# Designing a minibinder against a hemerythrin-like protein

The target is a hemerythrin-like metal-binding domain protein from Burkholderiales.

Target sequence: MAANSEENFTWSDRFLIGHEAMDATHREFVDIVGAMLSAPDRELGRLLDTFADHAERHFEEERKSMLATDFPAAQCHIDEHSAVLASVHEVRALMAAGGNEATCRALARELSRWFSGHADYMDASLAQWLVKKRTGGIPVVLRRSKSPDAPVEPAQH

Starting binder sequence: MDDDDDDFFVRRIRKRFDDLKERTLRRYVEIFEKLPEEADDDDEDVEFYIEQFKGIKKLLKEYLR

Predicted structure:
Amino acid sequence: MAANSEENFTWSDRFLIGHEAMDATHREFVDIVGAMLSAPDRELGRLLDTFADHAERHFEEERKSMLATDFPAAQCHIDEHSAVLASVHEVRALMAAGGNEATCRALARELSRWFSGHADYMDASLAQWLVKKRTGGIPVVLRRSKSPDAPVEPAQH
Amino acid sequence: MDDDDDDFFVRRIRKRFDDLKERTLRRYVEIFEKLPEEADDDDEDVEFYIEQFKGIKKLLKEYLR
Repeated sequence: MAANSEENFTWSDRFLIGHEAMDATHREFVDIVGAMLSAPDRELGRLLDTFADHAERHFEEERKSMLATDFPAAQCHIDEHSAVLASVHEVRALMAAGGNEATCRALARELSRWFSGHADYMDASLAQWLVKKRTGGIPVVLRRSKSPDAPVEPAQH
Repeated sequence: MDDDDDDFFVRRIRKRFDDLKERTLRRYVEIFEKLPEEADDDDEDVEFYIEQFKGIKKLLKEYLR
């Protein structure tokens, strides 16, 4: 029986950045990557496919938000997402050809190390920007006016 | 697990993520350092850029330690 000690990439409040939709998506990333770190080899292909699907959706939603609000670092953020996805797809292709579970585990370890920094530094910056622009879930379906329900104007007393 | 962690694909993945982190932090510093100089009179966005630059520069210092 394998040891029950956790391989310790598990969700906790230390990952919260304060944006509800991003925090939910980030929890999914942590859950899938955590499972990849501890899963038997026979499950890695399925978990990697699940991760790729979730990452593509999450990165696409962030891309849309960044471009819709003219986030200053949008292209840099998008380029990082693309580079991560390129590595994911390369490992998927290796595993589809057979073997390469060690490479898939290496990818999972790098994803776990990458995620904390990406979330703390890049996604938190985006989340603060989206709150400031008040585009967090409504702007496209609403009015064309920019933040009519924002704190009206900074009172300057 | 391979006897040496020097499997070609394992090393390739590790290097890609190392390079990505450094490159991204440098690009972020460049972006946010210059935005206050280019911004219009809309001061709310200027304050956001200044705060982001301070935070990112601090993180780059931590990375380089």

All structures and binding outcomes here are predictions from modelling the interface, not measurements.

## Trial 1

In the binder's first helix, F17 rests against target V84, L107, E110, L111 and W114. In its second, L59 meets target Y121. What does F17N/L59Q do?

Prediction: A large loss against the starting design, which remains the working design. Q59 still meets Y121, but N17 only grazes target S87 and E110. A small polar amide probably cannot replace a ring in this largely hydrophobic pocket.

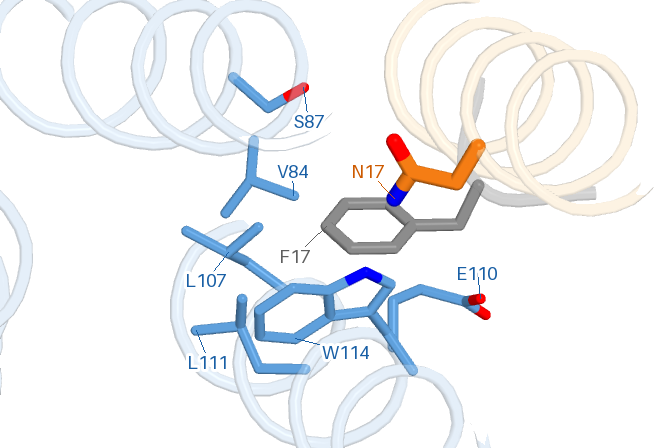
F17N near target V84, L107, L111 and W114, with the old side chain gray, the new one orange and target residues blue. In every panel, a dashed line is a polar contact in that particular model; only those that persist from model to model count as bonds in the text.

## Trial 2

Binder R27, in the first helix, touches target C76 and forms a salt bridge with D79. Binder Y49, in the second, lies against target P72 and W129. How does R27Y/Y49R fare?

Prediction: A loss, so neither mutation is kept. Y27 retains C76 but has no charge to pair with D79, and R49 makes no stable contact. Either change could be responsible.

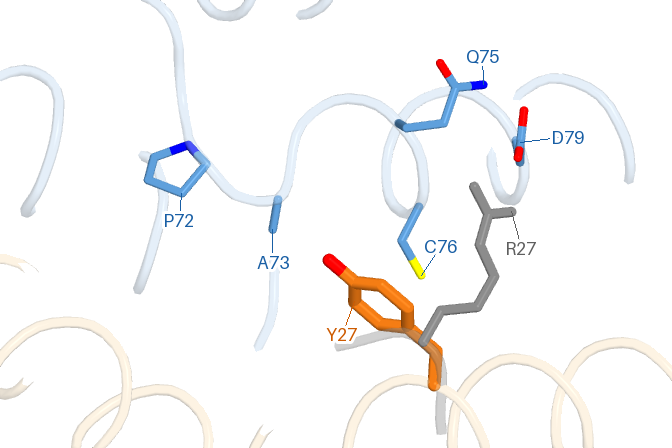
R27Y beside target C76 and D79.

## Trial 3

Near binder R27 and its salt bridge, F32 covers target F71, P72 and A73. What follows from R27K/F32G?

Prediction: The pair brings a loss. K27 preserves both the salt bridge and the C76 contact, while G32 loses hold of the target loop. Glycine is the likelier cause, since it removes a hydrophobic ring and tends to destabilize helices.

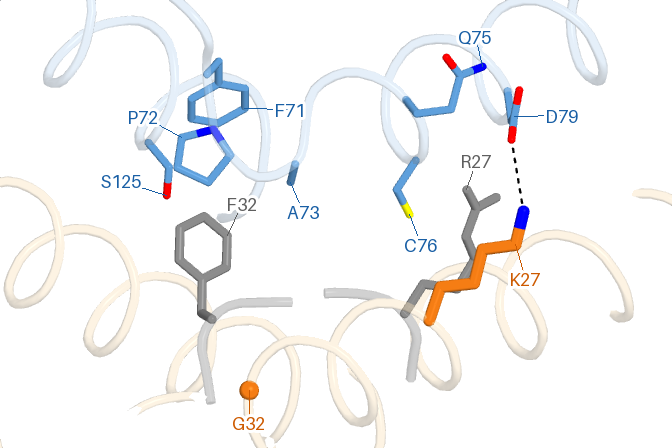
R27K/F32G with target F71, P72, A73, C76 and D79.

## Trial 4

Along the binder's first helix, I13 contacts target V91, L107 and E110, L20 contacts E80 and A83, and I31 contacts P72 and A73. What about I13Y/L20N/I31F?

Prediction: These mutations produce a loss. Y13 hydrogen-bonds to target E90 and touches S87, V91 and T103, but leaves L107 and E110. N20 keeps only A83, and F31 only P72. The new hydrogen bond may not repay the lost packing.

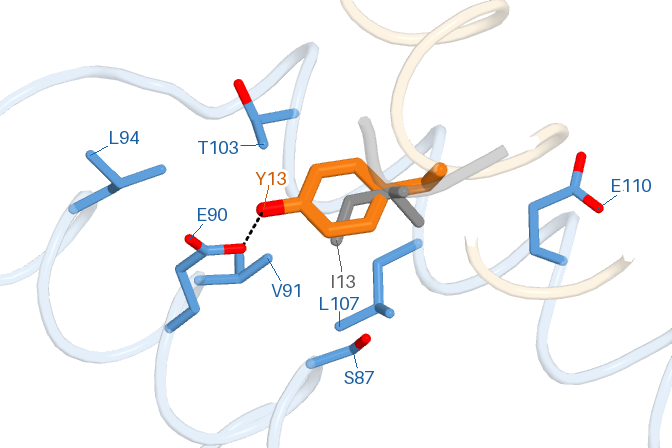
I13Y among target S87, E90, V91, T103 and L107.

## Trial 5

Binder V10 sits against target A106, the backbone of loop residue E44 hydrogen-bonds to target K132, and K58 has no stable contact. What is the effect of V10G/E44P/K58A?

Prediction: A gain, and all three mutations enter the working design. G10 barely reaches A106, P44 keeps the backbone bond, and A58 makes no lasting contact. Elsewhere, binder T24 gains a hydrogen bond to target E80, while some packing is lost. The contacts offer no clear explanation, though proline may stiffen the loop.

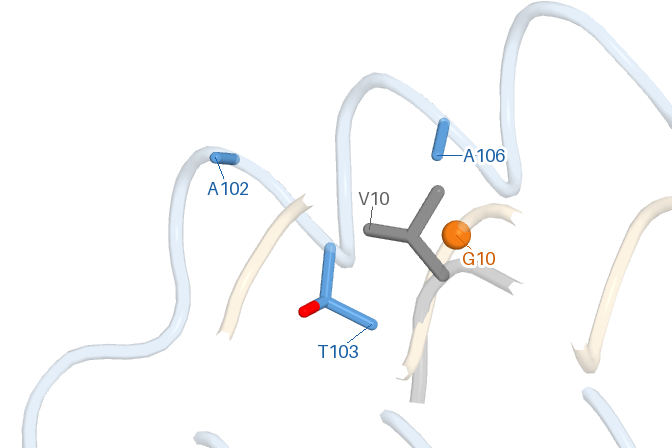
V10G near target A102, T103 and A106.

## Trial 6

Binder I31 lies on target P72 and A73, and binder L59 on target Y121. How does I31L/L59K compare?

Prediction: It shows a loss. K59 keeps Y121 and adds a backbone-mediated hydrogen bond, but L31 holds only A73. Binder F32 also slips off P72 and A73, and binder Y28 loses its hydrogen bond to target H77. The fit around this loop may depend on side-chain shape.

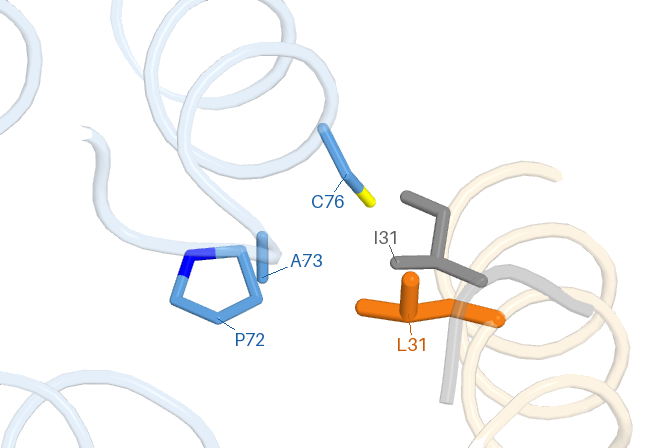
I31L beside target P72, A73 and C76.

## Trial 7

Binder D6, in the N-terminal loop, has no steady partner, while F17 occupies the pocket by target W114. What happens with D6Y/F17S?

Prediction: A large loss follows. The variant has no reliable modelled placement, so its contacts cannot be read. As in trial 1, putting a small polar residue in the hydrophobic pocket is the likely cause.

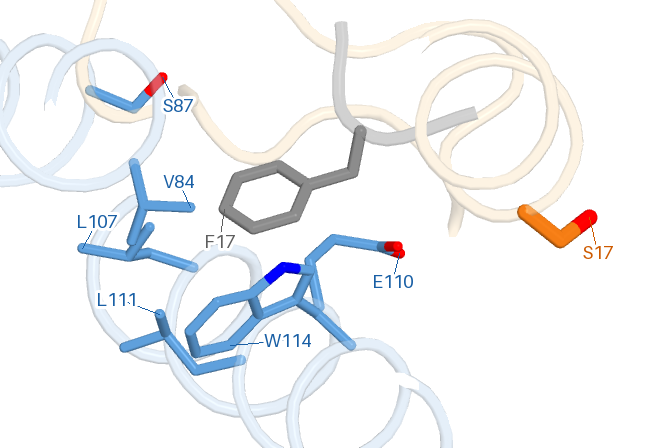
F17S laid onto the earlier design's pose, near target V84, L107, L111 and W114.

## Trial 8

Binder K21, one helical turn from F17, makes no stable contact, and binder L59 touches target Y121. What does K21Y/L59A do?

Prediction: The gain is large, and both mutations join the working design. Y21 settles against target W114, G117 and M122, while A59 still reaches Y121. The ring probably helps by covering nonpolar surface that lysine left unused, although the two mutations are not tested separately.

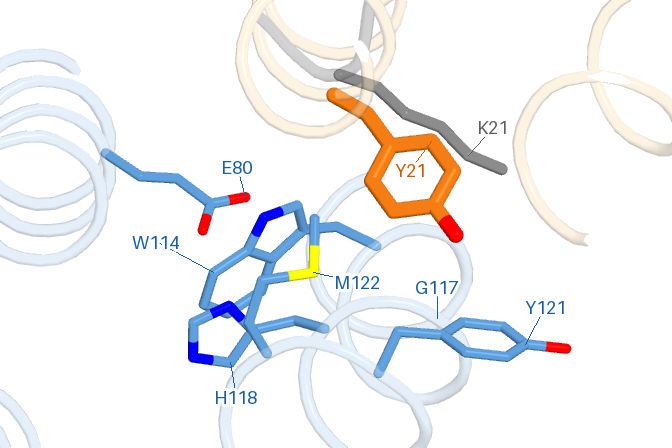
K21Y with target W114, G117, H118 and M122.

## Trial 9

In the binder's second helix, I56 only brushes target Y121, and E62 has no steady partner. What comes of I56F/E62K?

Prediction: Essentially no change, so the working design stays. F56 reaches target Y121, M122 and S125, and K62 remains unengaged. Binder F32 loses target F71, which may offset the added packing.

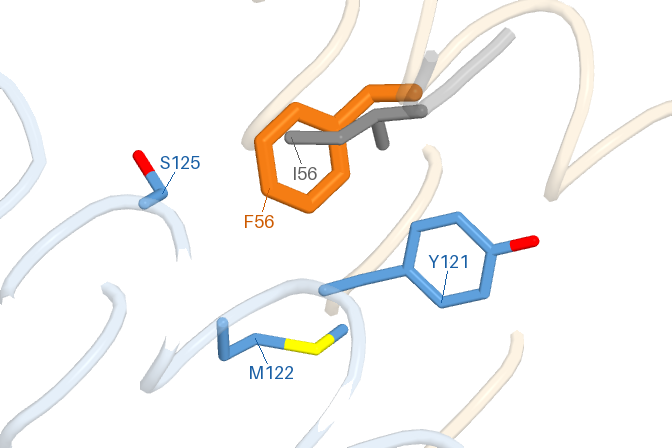
I56F beside target Y121, M122 and S125.

## Trial 10

In the binder's N-terminal loop, D3 has no stable contact, while D7 touches target T103 and hydrogen-bonds to its side chain and backbone. How does D3N/D7S fare?

Prediction: It comes out about level and is not adopted. Neither new residue holds the target, suggesting that the bonds to T103 contribute little, perhaps because water competes for them.

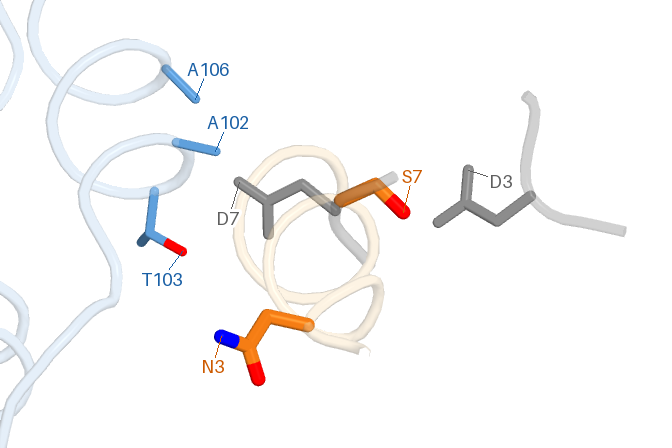
D3N/D7S, with target A102, T103 and A106.

## Trial 11

Binder F17 fills its pocket. Binder Y28 contacts target F71, A73, C76 and M122 and hydrogen-bonds to H77. What is expected of F17I/Y28F?

Prediction: The result is a large loss, with no dependable pose to inspect. Isoleucine is hydrophobic but lacks the ring's reach, and phenylalanine lacks tyrosine's hydroxyl. Either difference could matter.

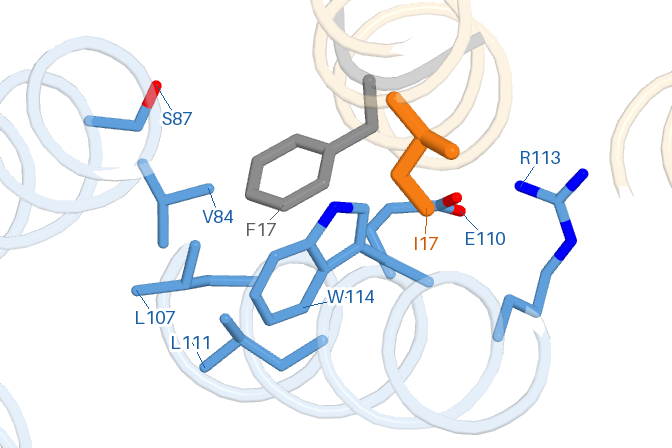
F17I laid onto the earlier design's pose, near target V84, L107, L111 and W114.

## Trial 12

Binder D3 is unengaged, and binder I13 now rests on target L107 and E110. What does D3N/I13M do?

Prediction: Little changes, and the working design stands. N3 finds no partner, and M13 keeps both contacts. A flexible nonpolar chain apparently serves here about as well as isoleucine.

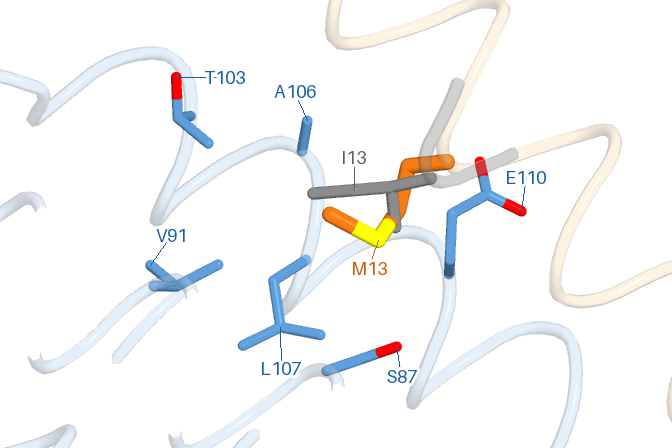
I13M near target V91, L107 and E110.

## Trial 13

Binder Y28 spans target F71, A73, C76, H77 and M122. In the binder's second helix, F48 lies against target Q128, W129 and K132. What about Y28H/F48Y?

Prediction: Together they give a loss. Y48 keeps its packing and adds hydrogen bonds to target S125, but H28 loses F71 and the bond to H77. The shorter, more polar histidine is the more plausible cause.

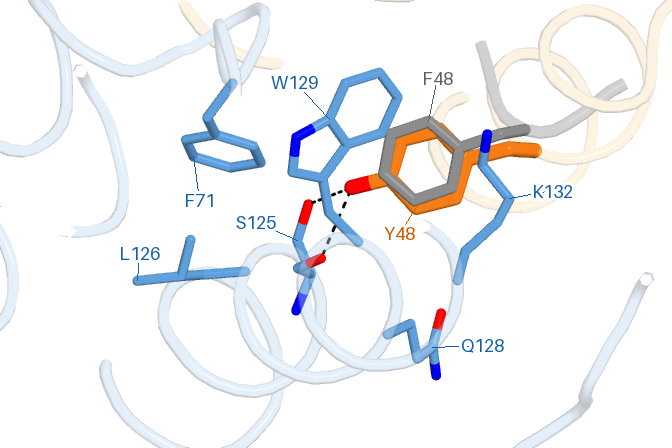
F48Y with target S125, Q128, W129 and K132.

## Trial 14

Neither D3 nor D4 in the binder's acidic tail holds the target. What is the effect of D3N/D4S?

Prediction: The outcome is about the same, and neither is kept. Both new residues stay unengaged, so these charges seem unimportant to the interface.

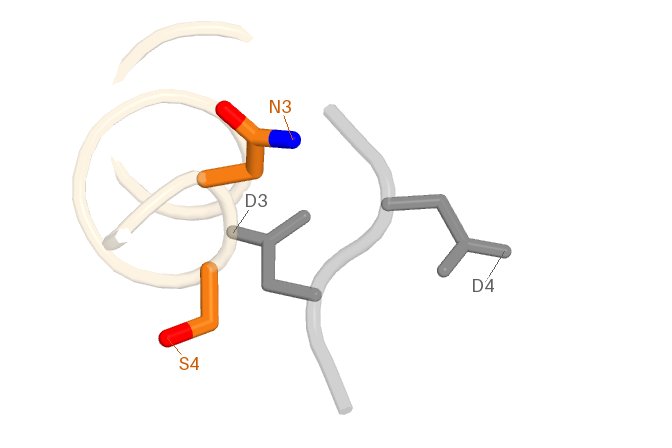
D3N/D4S, with the old binder laid onto the new pose and no target residue close enough to draw.

## Trial 15

Binder F17 and Y21 both touch target W114, with F17 extending to L107 and L111, and Y21 to G117 and M122. How does F17I/Y21L compare?

Prediction: It suffers a large loss. I17 retains only W114, and L21 keeps W114 and G117 but misses M122. Binder D18 also loses a salt bridge to target R113. Hydrophobicity alone seems insufficient without the rings' size and shape.

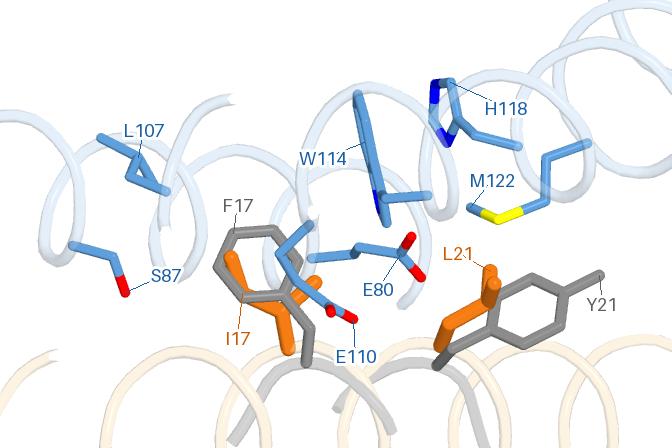
F17I/Y21L near target L107, E110, W114 and M122.

## Trial 16

Binder Y28 and F32 together cover target F71, P72 and A73, and Y28 also reaches C76, H77 and M122. What follows from Y28V/F32N?

Prediction: Another large loss. V28 barely reaches C76, N32 has no stable contact, and binder Y21 and L25 both lose target M122. Removing both rings probably loosens the neighbouring packing too.

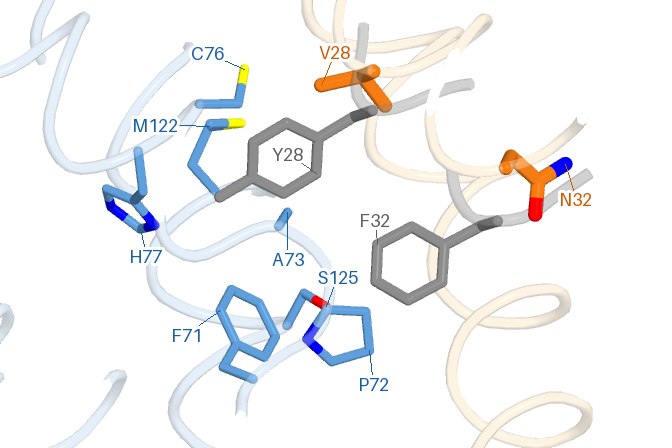
Y28V/F32N with target F71, P72, A73, C76 and H77.

## Trial 17

Binder L20 contacts target E80 and A83, while Y21 covers target W114, G117 and M122. What does L20T/Y21A do?

Prediction: This pair registers a loss. T20 keeps both partners, but A21 gives up the tyrosine's contacts and merely grazes E80. That supports, without proving, the idea that Y21 drives the gain in trial 8.

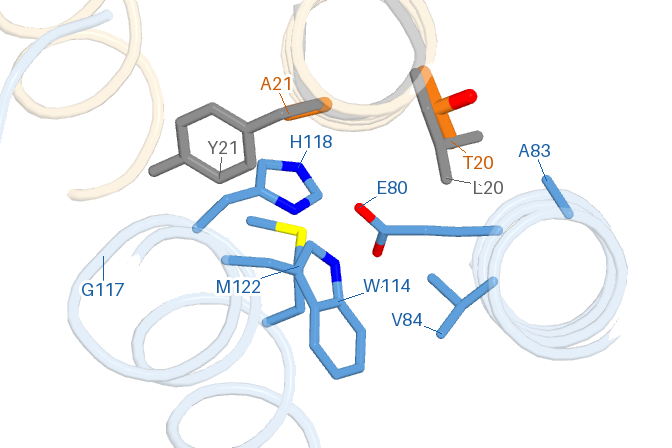
L20T/Y21A near target E80, A83, W114, G117 and M122.

## Trial 18

Binder loop residues D4 and D42 have no steady partners, and I56 skims target Y121. What happens with D4S/D42S/I56F?

Prediction: No appreciable change, so none is carried forward. The serines stay unengaged. As in trial 9, F56 contacts target Y121, M122 and S125 while binder F32 loses target F71, again suggesting a trade-off.

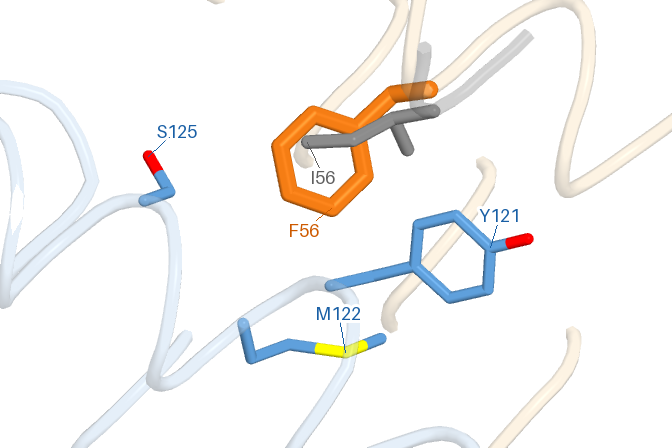
I56F against target Y121, M122 and S125.

## Trial 19

Binder D5 and D42 lie in loops and R23 in the first helix, all without stable target contacts. How does D5P/R23D/D42S fare?

Prediction: It roughly matches the working design and is not adopted. None of the new residues engages the target, which probably explains why even a charge reversal is tolerated.

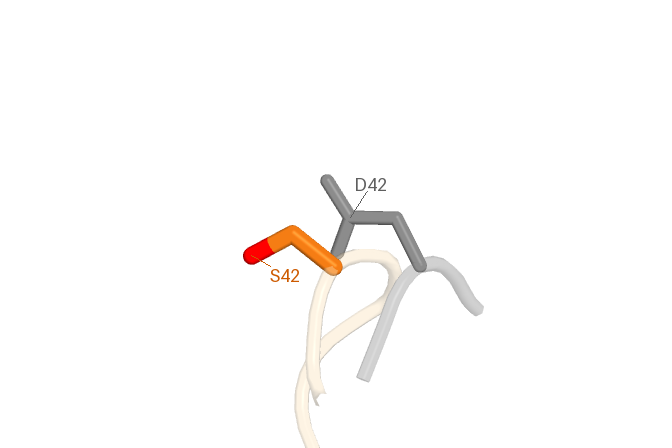
D42S, with no target residue close enough to draw.

## What this target wants from a binder

The best design is the one from trial 8. It carries V10G/K21Y/E44P/K58A/L59A and shows a large predicted gain over the start.

Final binder sequence: MDDDDDDFFGRRIRKRFDDLYERTLRRYVEIFEKLPEEADDDDPDVEFYIEQFKGIKAALKEYLR

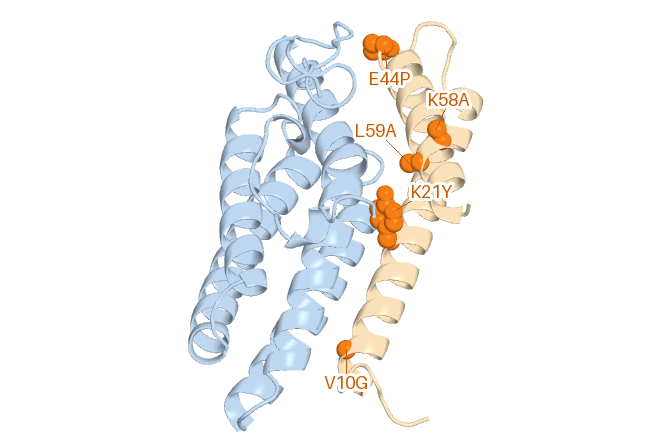
The final complex, with the target pale blue, the binder pale orange and side chains that differ from the start as orange spheres.

The predictions favor aromatic side chains along the binder's first helix. F17 fills the pocket formed by target V84, L107, L111 and W114, and every variant replacing it shows a large predicted loss. Y21 extends the packing across target W114, G117 and M122. Y28 bonds to target H77 and, with F32, covers the target's F71–A73 loop. Because mutations come in groups, each residue's share is inferred.

Around these rings, the predictions favor isoleucine or methionine at binder position 13, isoleucine at 31, and a positive charge at 27 facing target D79. In the binder's second helix, F48 rests on target W129, D45 pairs with target K132 and K133, and alanine suffices at 59.

The changes to avoid, by these predictions, are smaller or non-aromatic replacements for the first helix's rings. Extra bulk at binder position 56, and the charge changes tried in the acidic tail, bring no predicted benefit.